Minibinder design against a Thermoprotei exonuclease

Target, an exonuclease from Thermoprotei (possibly one domain of it): MEEIYVVLNNVSSPQRLIDVARVVYAFKSSKVKGFAISKASGMAAQTGIPEVSRMAYKLRKSILILPSINDVIEIVKPDRVLMLVATDDAIDIGLVDLRGVKRLVVVAGGSDDAFTKAELALGEHIYIRSFSELPPPAAAVAVALCTLLKGVER

Starting minibinder: GIKINPNYFILEPAEDDDEDDEEDDKKFDEALDKIMNGEEVEGEVVKGKDGPYLKIAPPDILKELQ

Backbone model:
Amino acid sequence: MEEIYVVLNNVSSPQRLIDVARVVYAFKSSKVKGFAISKASGMAAQTGIPEVSRMAYKLRKSILILPSINDVIEIVKPDRVLMLVATDDAIDIGLVDLRGVKRLVVVAGGSDDAFTKAELALGEHIYIRSFSELPPPAAAVAVALCTLLKGVER
Amino acid sequence: GIKINPNYFILEPAEDDDEDDEEDDKKFDEALDKIMNGEEVEGEVVKGKDGPYLKIAPPDILKELQ
């Protein structure tokens, strides 16, 4: 696995958006290539987006502000899409085999009802066993990145 | 038709450092302010599924879609 892009979908809280951006941009690994925001609304769109865009600029990081997960997929062209969800069909992130994967998108929800049925069909459903409930997105992303970056070498 | 939403854009970092960071910072702040106010900004247009988007980068632009 060479590249990861993190997507935060359907976020309306500017603090949730900012916290996720801080987590993603704090990773030193060159494999963490960018951060995308899809379907931002409310104060996340109005105040959060300019703030995280300035953060990306100052840190010399990539950011994509797009209307949908489909647009992220079209632009990034990942080999696999992993969705961090608590659905009954989700598999343990520790069991994900990324050998041979070049570019990965990892999608976190910005709210409790972050995904439509159509969006859930866009990727593989993954959960993090360590959490008994769906955690805040910054925590989910941090644990997911740590797990995926340690478990992948090719 | 679909309106271009000024809140949709792509920012890519420059590959090289330069000595004019203050001038580049000013250009970035002006571009971001214009985008958030719905004003025109110079940049490349990148096509996505739901319409065109504006690509913005520092003067030493790293191409996102090569």
């Amino acid at each position: 696995m060479e590249e990861i892009y993190v997507v935060l979908n359907n976020v309306s809280s500017p603090q949730r958006l900012i916290d996720v951006a801080r987590v993603v941009y704090a990773f030193k690994s060159s494999k963490v290539k960018g951060f995308a925001i899809s379907k931002a609304s409310g104060m996340a769109a109005q105040t959060g987006i300019p703030e995280v865009s300035r953060m990306a600029y100052k840190l010399r990081k990539s950011i994509l502000i797009l209307p949908s997960i489909n647009d992220v997929i079209e632009i990034v062209k990942p080999d696999r899409v992993l969705m961090l969800v608590a659905t009954d069909d989700a598999i343990d992130i520790g069991l994900v085999d990324l050998r041979g994967v070049k570019r990965l998108v990892v999608v976190a929800g910005g709210s409790d009802d972050a995904f439509t049925k159509a969006e859930l069909a866009l990727g593989e459903h993954i959960y993090i066993r360590s959490f008994s409930e769906l955690p805040p997105p910054a925590a989910a992303v941090a644990v997911a990145l740590c797990t995926l970056l340690k478990g992948v070498e090719r | 038709g679909i309106k271009i939403n000024p809140n949709y854009f792509i920012l890519e970092p420059a590959e090289d450092d330069d000595e004019d960071d203050e001038e580049d910072d000013k250009k970035f702040d002006e571009a971001l302010d214009k985008i958030m106010n719905g004003e025109e900004v110079e940049g490349e247009v990148v096509k996505g599924k739901d319409g065109p988007y504006l690509k913005i980068a520092p003067p030493d632009i790293l191409k996102e879609l090569q």

All structures and binding effects described here came from computation, and none was measured.

1. P13E/F28T/D50F was predicted to weaken binding relative to the starting design, the first parent. The candidate had no reliable pose. In the parent, loop residue P13 lay against target R60, K61 and S62, helical F28 covered target S53, R54 and Y57, and loop residue D50 hydrogen-bonded to target S68 and D71. Any of these replacements could have been responsible.

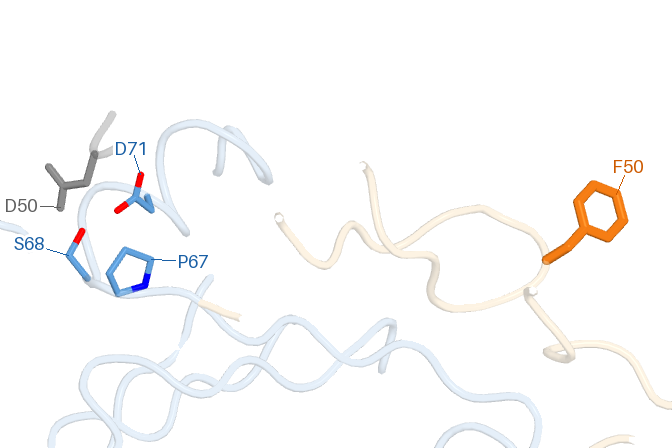
D50F laid onto the parent's pose near target P67, S68 and D71, with the old side chain gray, the new one orange and target residues blue. Here and below, any dashes link polar atoms that lie close in one sampled model; some don't hold up in repeat predictions, and the text doesn't count them.

2. E15A/D16N/F28H was expected to hurt, and its placement on the target was uncertain. Binder E15 had made no lasting contact and D16 only grazed target R60. That made F28H the likeliest cause, since histidine offers the target helix a smaller, more polar ring.

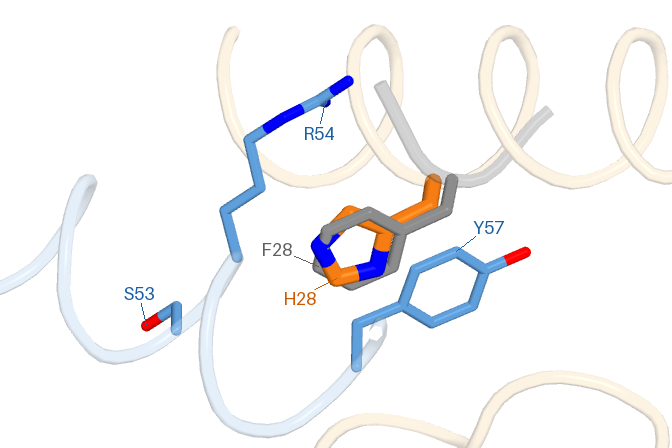
F28H beside target S53, R54 and Y57.

3. With I10L/L11R/M36L, the modelled interaction got weaker and no dependable pose emerged. In the binder's first strand, I10 had packed against target L64 and I75, while L11 paired backbones with target I63 and touched A56 and Y57. Binder M36 had rested on target P50. Arginine may have suited the largely hydrophobic site of L11 poorly, though it was not tested alone.

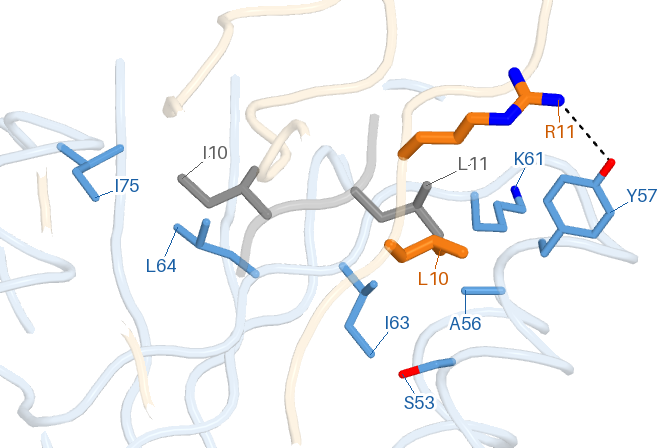
L11R and I10L among target A56, Y57, I63, L64 and I75.

4. N7Y/F28L/L65I was predicted to be damaging and could not be placed with confidence. Binder N7 had only brushed target I65, and binder L65 had no steady contact. F28L kept a hydrophobic side chain but removed the flat ring, which may have mattered against the target helix.

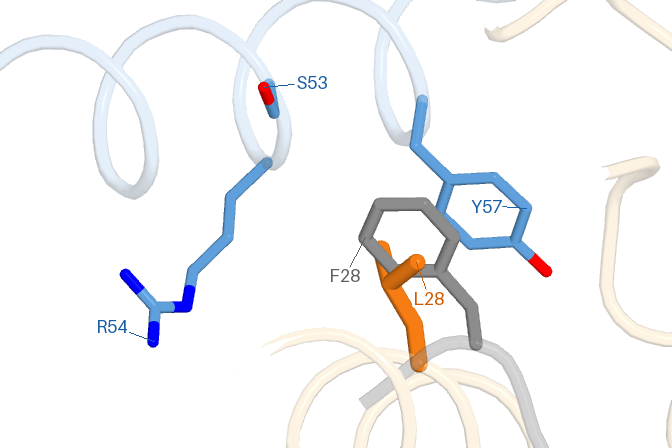
F28L with target S53, R54 and Y57.

5. F9L/E12Y/A14S was expected to hurt, again without a reliable pose. Binder F9 had paired backbones with target I65 and packed against I49, S53 and I65. Binder E12 had hydrogen-bonded to target S62, and the backbone of binder A14 to target R60. The individual effects could not be separated.

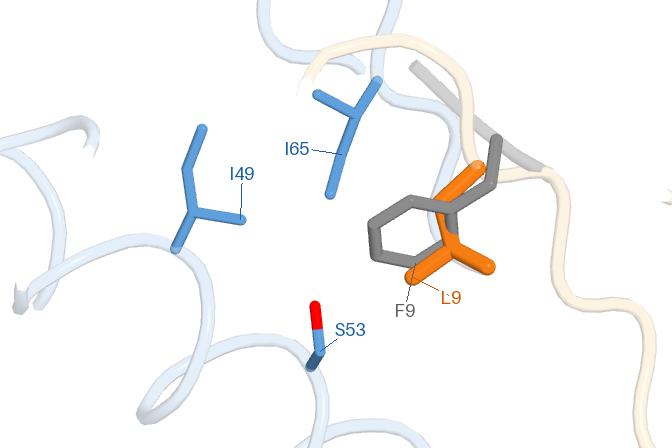
F9L near target I49, S53 and I65.

6. N7K/D18E/P58Y was predicted to strengthen binding and became the parent. Proline at the binder's position 58, in its second helix, had simply packed against target Y57. Tyrosine kept that contact and added hydrogen bonds to the backbone of target A56, Y57 and K61, a plausible source of the gain. Binder K7 and E18 barely reached the target. Elsewhere, binder D25 gained packing on target K58 and binder Y53 on target I75, while binder F9 lost target I49 and S53, and binder L11 lost target A56.

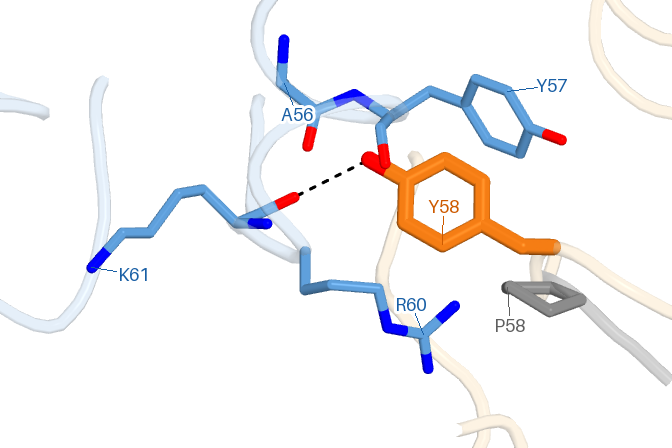
P58Y beside target A56, Y57, R60 and K61.

7. Y8L/F9M/P13L made the modelled interaction much weaker, leaving the pose uncertain. Binder Y8 had covered target I65, L66 and P67, binder F9 had lain on target I65, and binder P13 on target R60 and K61. Exchanging these rings for more flexible side chains may have loosened both ends of the pairing strand.

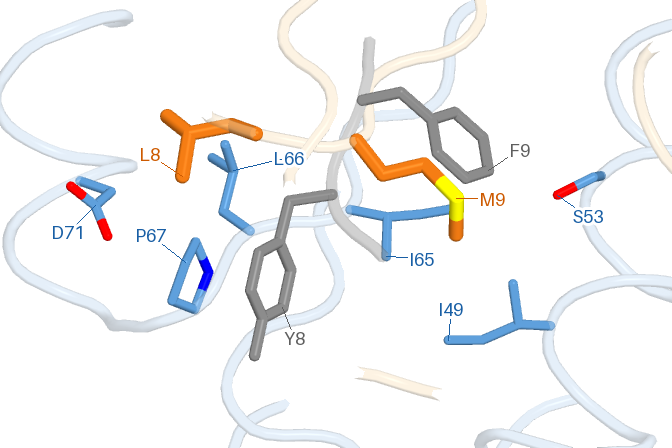
F9M and Y8L near target I65, L66 and P67.

8. I10P/E12Y/Y58N was predicted to be highly damaging, and no trustworthy pose was found. Proline fits poorly within a strand and replaced the isoleucine that packed on target L64 and I75. Asparagine was probably too short to reproduce the backbone hydrogen bonds made by binder Y58. Binder E12 had only skimmed target S62.

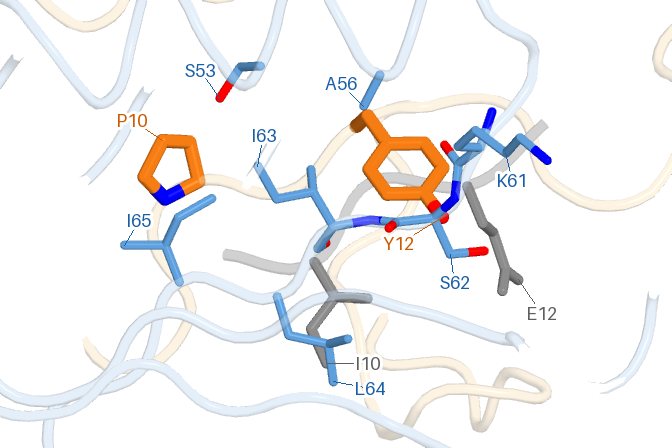
I10P and E12Y laid onto the parent's pose near target S62, I63, L64 and I65.

9. I2V/D21S/D24N was expected to help greatly and was carried forward. Binder positions 2 and 21 had no steady contact before or after, and position 24 still just grazed target Y57. The new contacts arose elsewhere, on target R60: a backbone hydrogen bond from binder E18, a salt bridge from D20 and packing from Y58. Removing charges from the binder's crowded acidic stretch may have let it settle against this arginine.

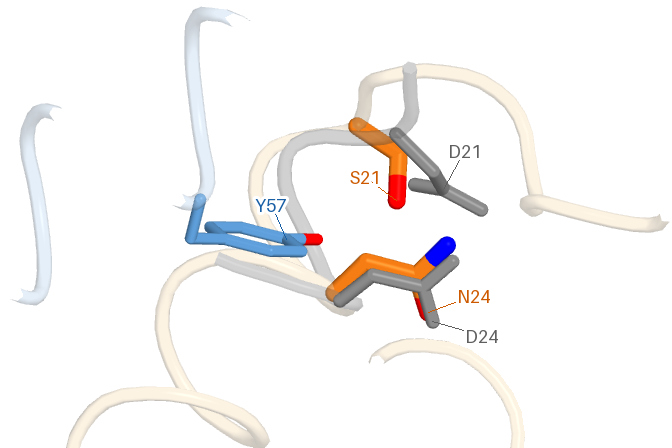
D24N and D21S with target Y57.

10. D20E/D50R/Y53K was predicted to weaken binding sharply, and the pose shifted. Binder Y53, in the third strand, had packed on target L66, P67, D71 and I75 and hydrogen-bonded to D71, whereas lysine held no steady contact. D50R removed a like-charge pairing with target D71, but the backbone hydrogen bond to it disappeared too. Binder E20 kept the salt bridge to target K58 and lost the one to R60.

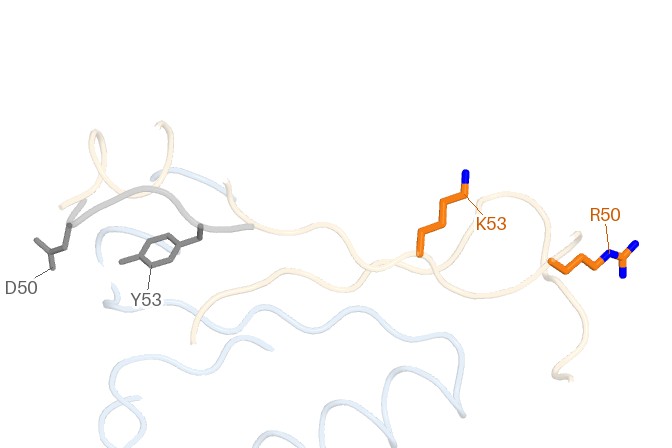
Y53K and D50R, with the parent laid onto the new pose and no target residue close enough to draw.

11. Under E12L/E44P, the modelled interaction became much weaker. Binder position 12 barely touched the target either way, and position 44 made no lasting contact. However, the salt bridges from binder D17 to target R60 and binder D20 to target K58 were lost. Proline may have strained the binder's second strand, or the charge of E12 may have mattered near this basic patch.

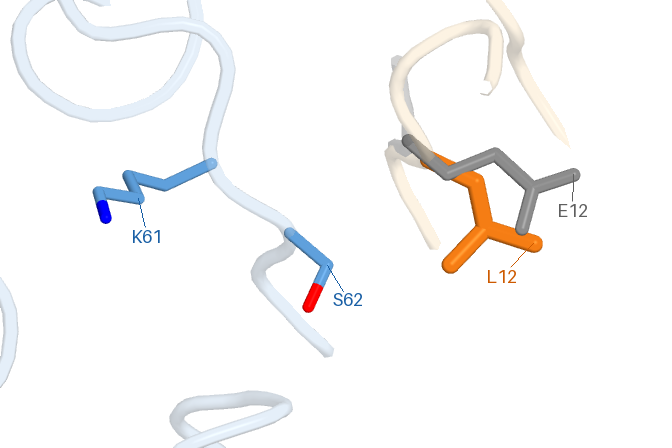
E12L beside target K61 and S62.

12. I4V/E30K was predicted to be advantageous and became the parent. Neither binder position contacted the target steadily, before or after. Binder L62 newly packed against target Y57, but the contacts did not show how the replacements brought this about.

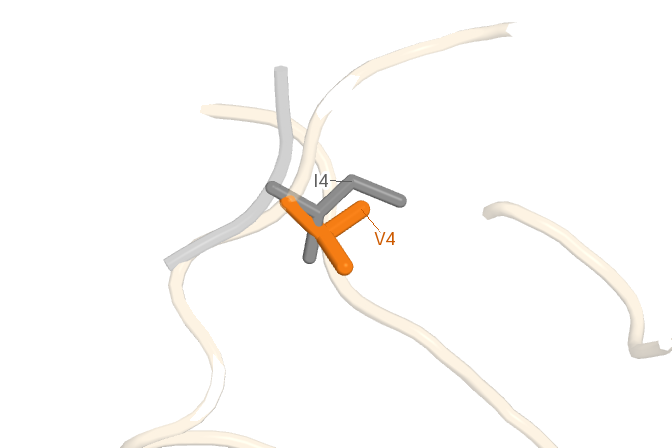
I4V, with no target residue close enough to draw.

13. A14S/V45L/L65I strengthened the modelled interaction and was kept as the parent. None of these binder residues had a steady target contact in either form, so the interface did not explain the gain. A14S and L65I had appeared in candidates 5 and 4, suggesting that their companion replacements caused those setbacks.

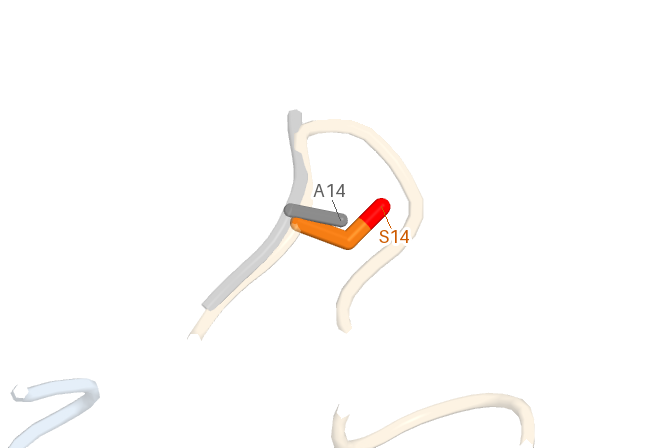
A14S, with no target residue near enough to show.

14. E12L/F28L was expected to hurt badly, and the candidate lacked a reliable pose. Binder F28 had packed on target S53, R54 and Y57, while E12 only brushed target K61 and S62. E12L had left a pose intact in candidate 11, on an earlier parent, which cast suspicion on losing the phenylalanine.

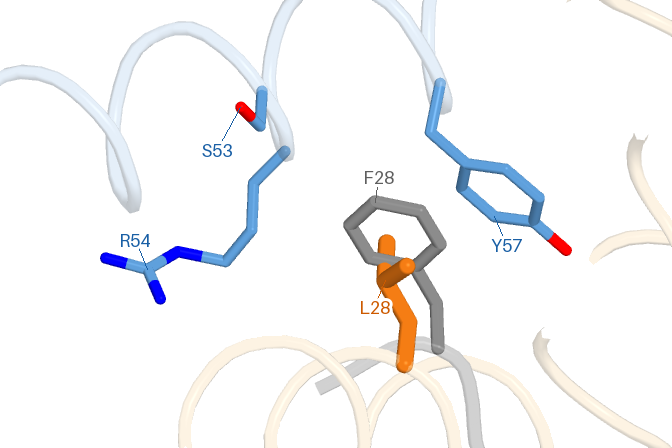
F28L next to target S53, R54 and Y57.

15. G1L/E12I/N24D was predicted to weaken binding greatly. The replaced binder residues touched the target little or not at all, yet binder D17 lost its salt bridge to target R60 and binder M36 left target P50. As in candidate 11, a hydrophobic residue at position 12 coincided with losing that bridge, although restoring the charge at position 24 could also have contributed.

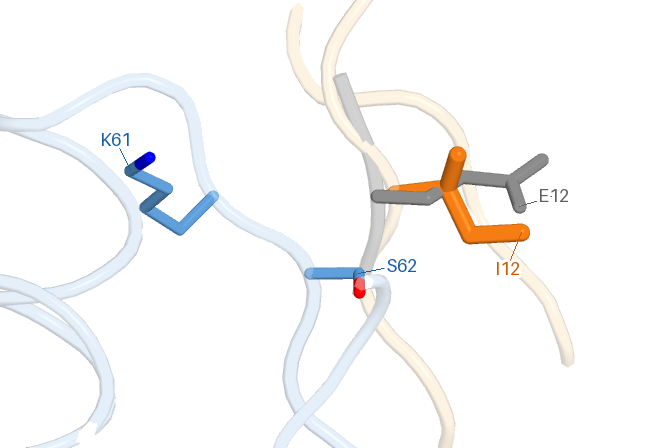
E12I near target K61 and S62.

16. L11F/Y53V gave a much weaker modelled interaction. Binder F11 preserved the backbone pairing with target I63 and also reached target Y57. Binder V53 still touched target L66 and I75 but lost P67 and D71, including the hydrogen bond, as might be expected of a short side chain without a hydroxyl. Binder D25 also lost packing on target K58, and binder Y58 on target A56.

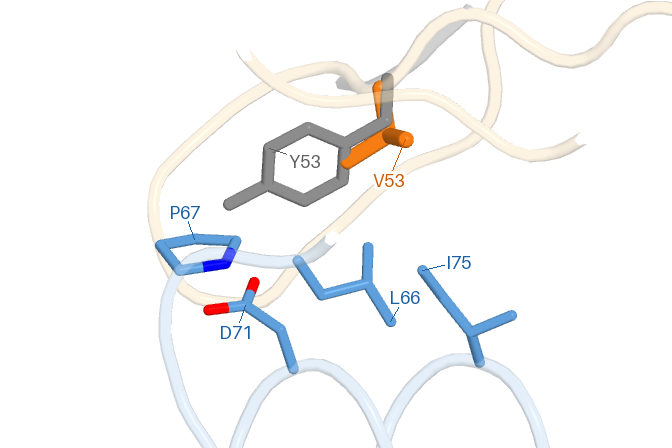
Y53V with target L66, P67, D71 and I75.

17. Y8W/L32Q/Y53K was predicted to be very damaging. Binder W8 retained the tyrosine's contacts, while the more polar Q32 kept target P50 but lost S53. This time binder K53 packed on target L66, P67 and I75 and formed a salt bridge with D71. That charge pair did not rescue the candidate, in which binder Y58 also lost packing on target R60.

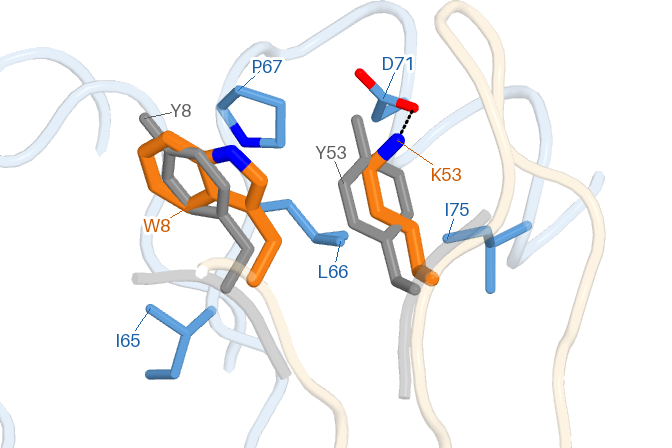
Y53K and Y8W near target I65, L66, P67, D71 and I75.

The best design was candidate 13, which had a confidently modelled interface and was predicted to bind far better than the start: GVKVNPKYFILEPSEDDEEDSEENDKKFDKALDKIMNGEEVEGELVKGKDGPYLKIAYPDILKEIQ

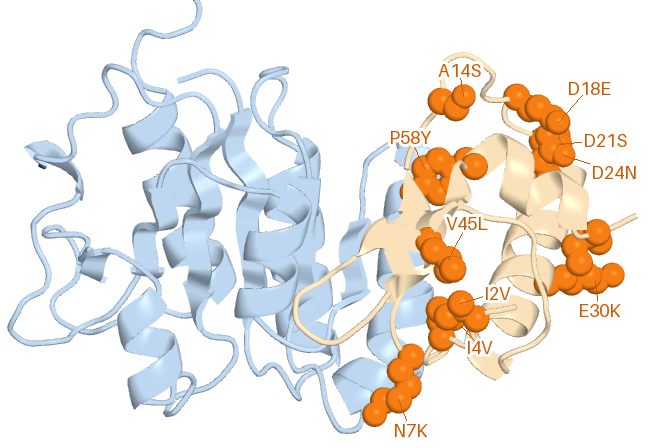
The final complex, with the target pale blue, the binder pale orange and side chains that differ from the start as orange spheres.

The predictions favored a binder strand paired with target I63 and I65, carrying aromatic Y8 and F9 and aliphatic I10 and L11, followed by P13. On the target helix, they favored binder F28 against S53, R54 and Y57, with hydrophobic L32 and M36 covering target P50. Binder Y53 supplied both packing around target L66, P67 and I75 and a hydrogen bond to D71, while binder Y58 reached the target backbone at Y57 and K61. Acidic binder residues D17, D20, D25 and D29 complemented the target's basic R54, K58 and R60, and neutral residues at binder positions 21 and 24 accompanied the largest gain.

The predictions argued against replacing binder F28, Y53 or even the lightly contacting E12, and against putting proline in a binder strand. Every replacement was tested alongside others, so these preferences remain inferences.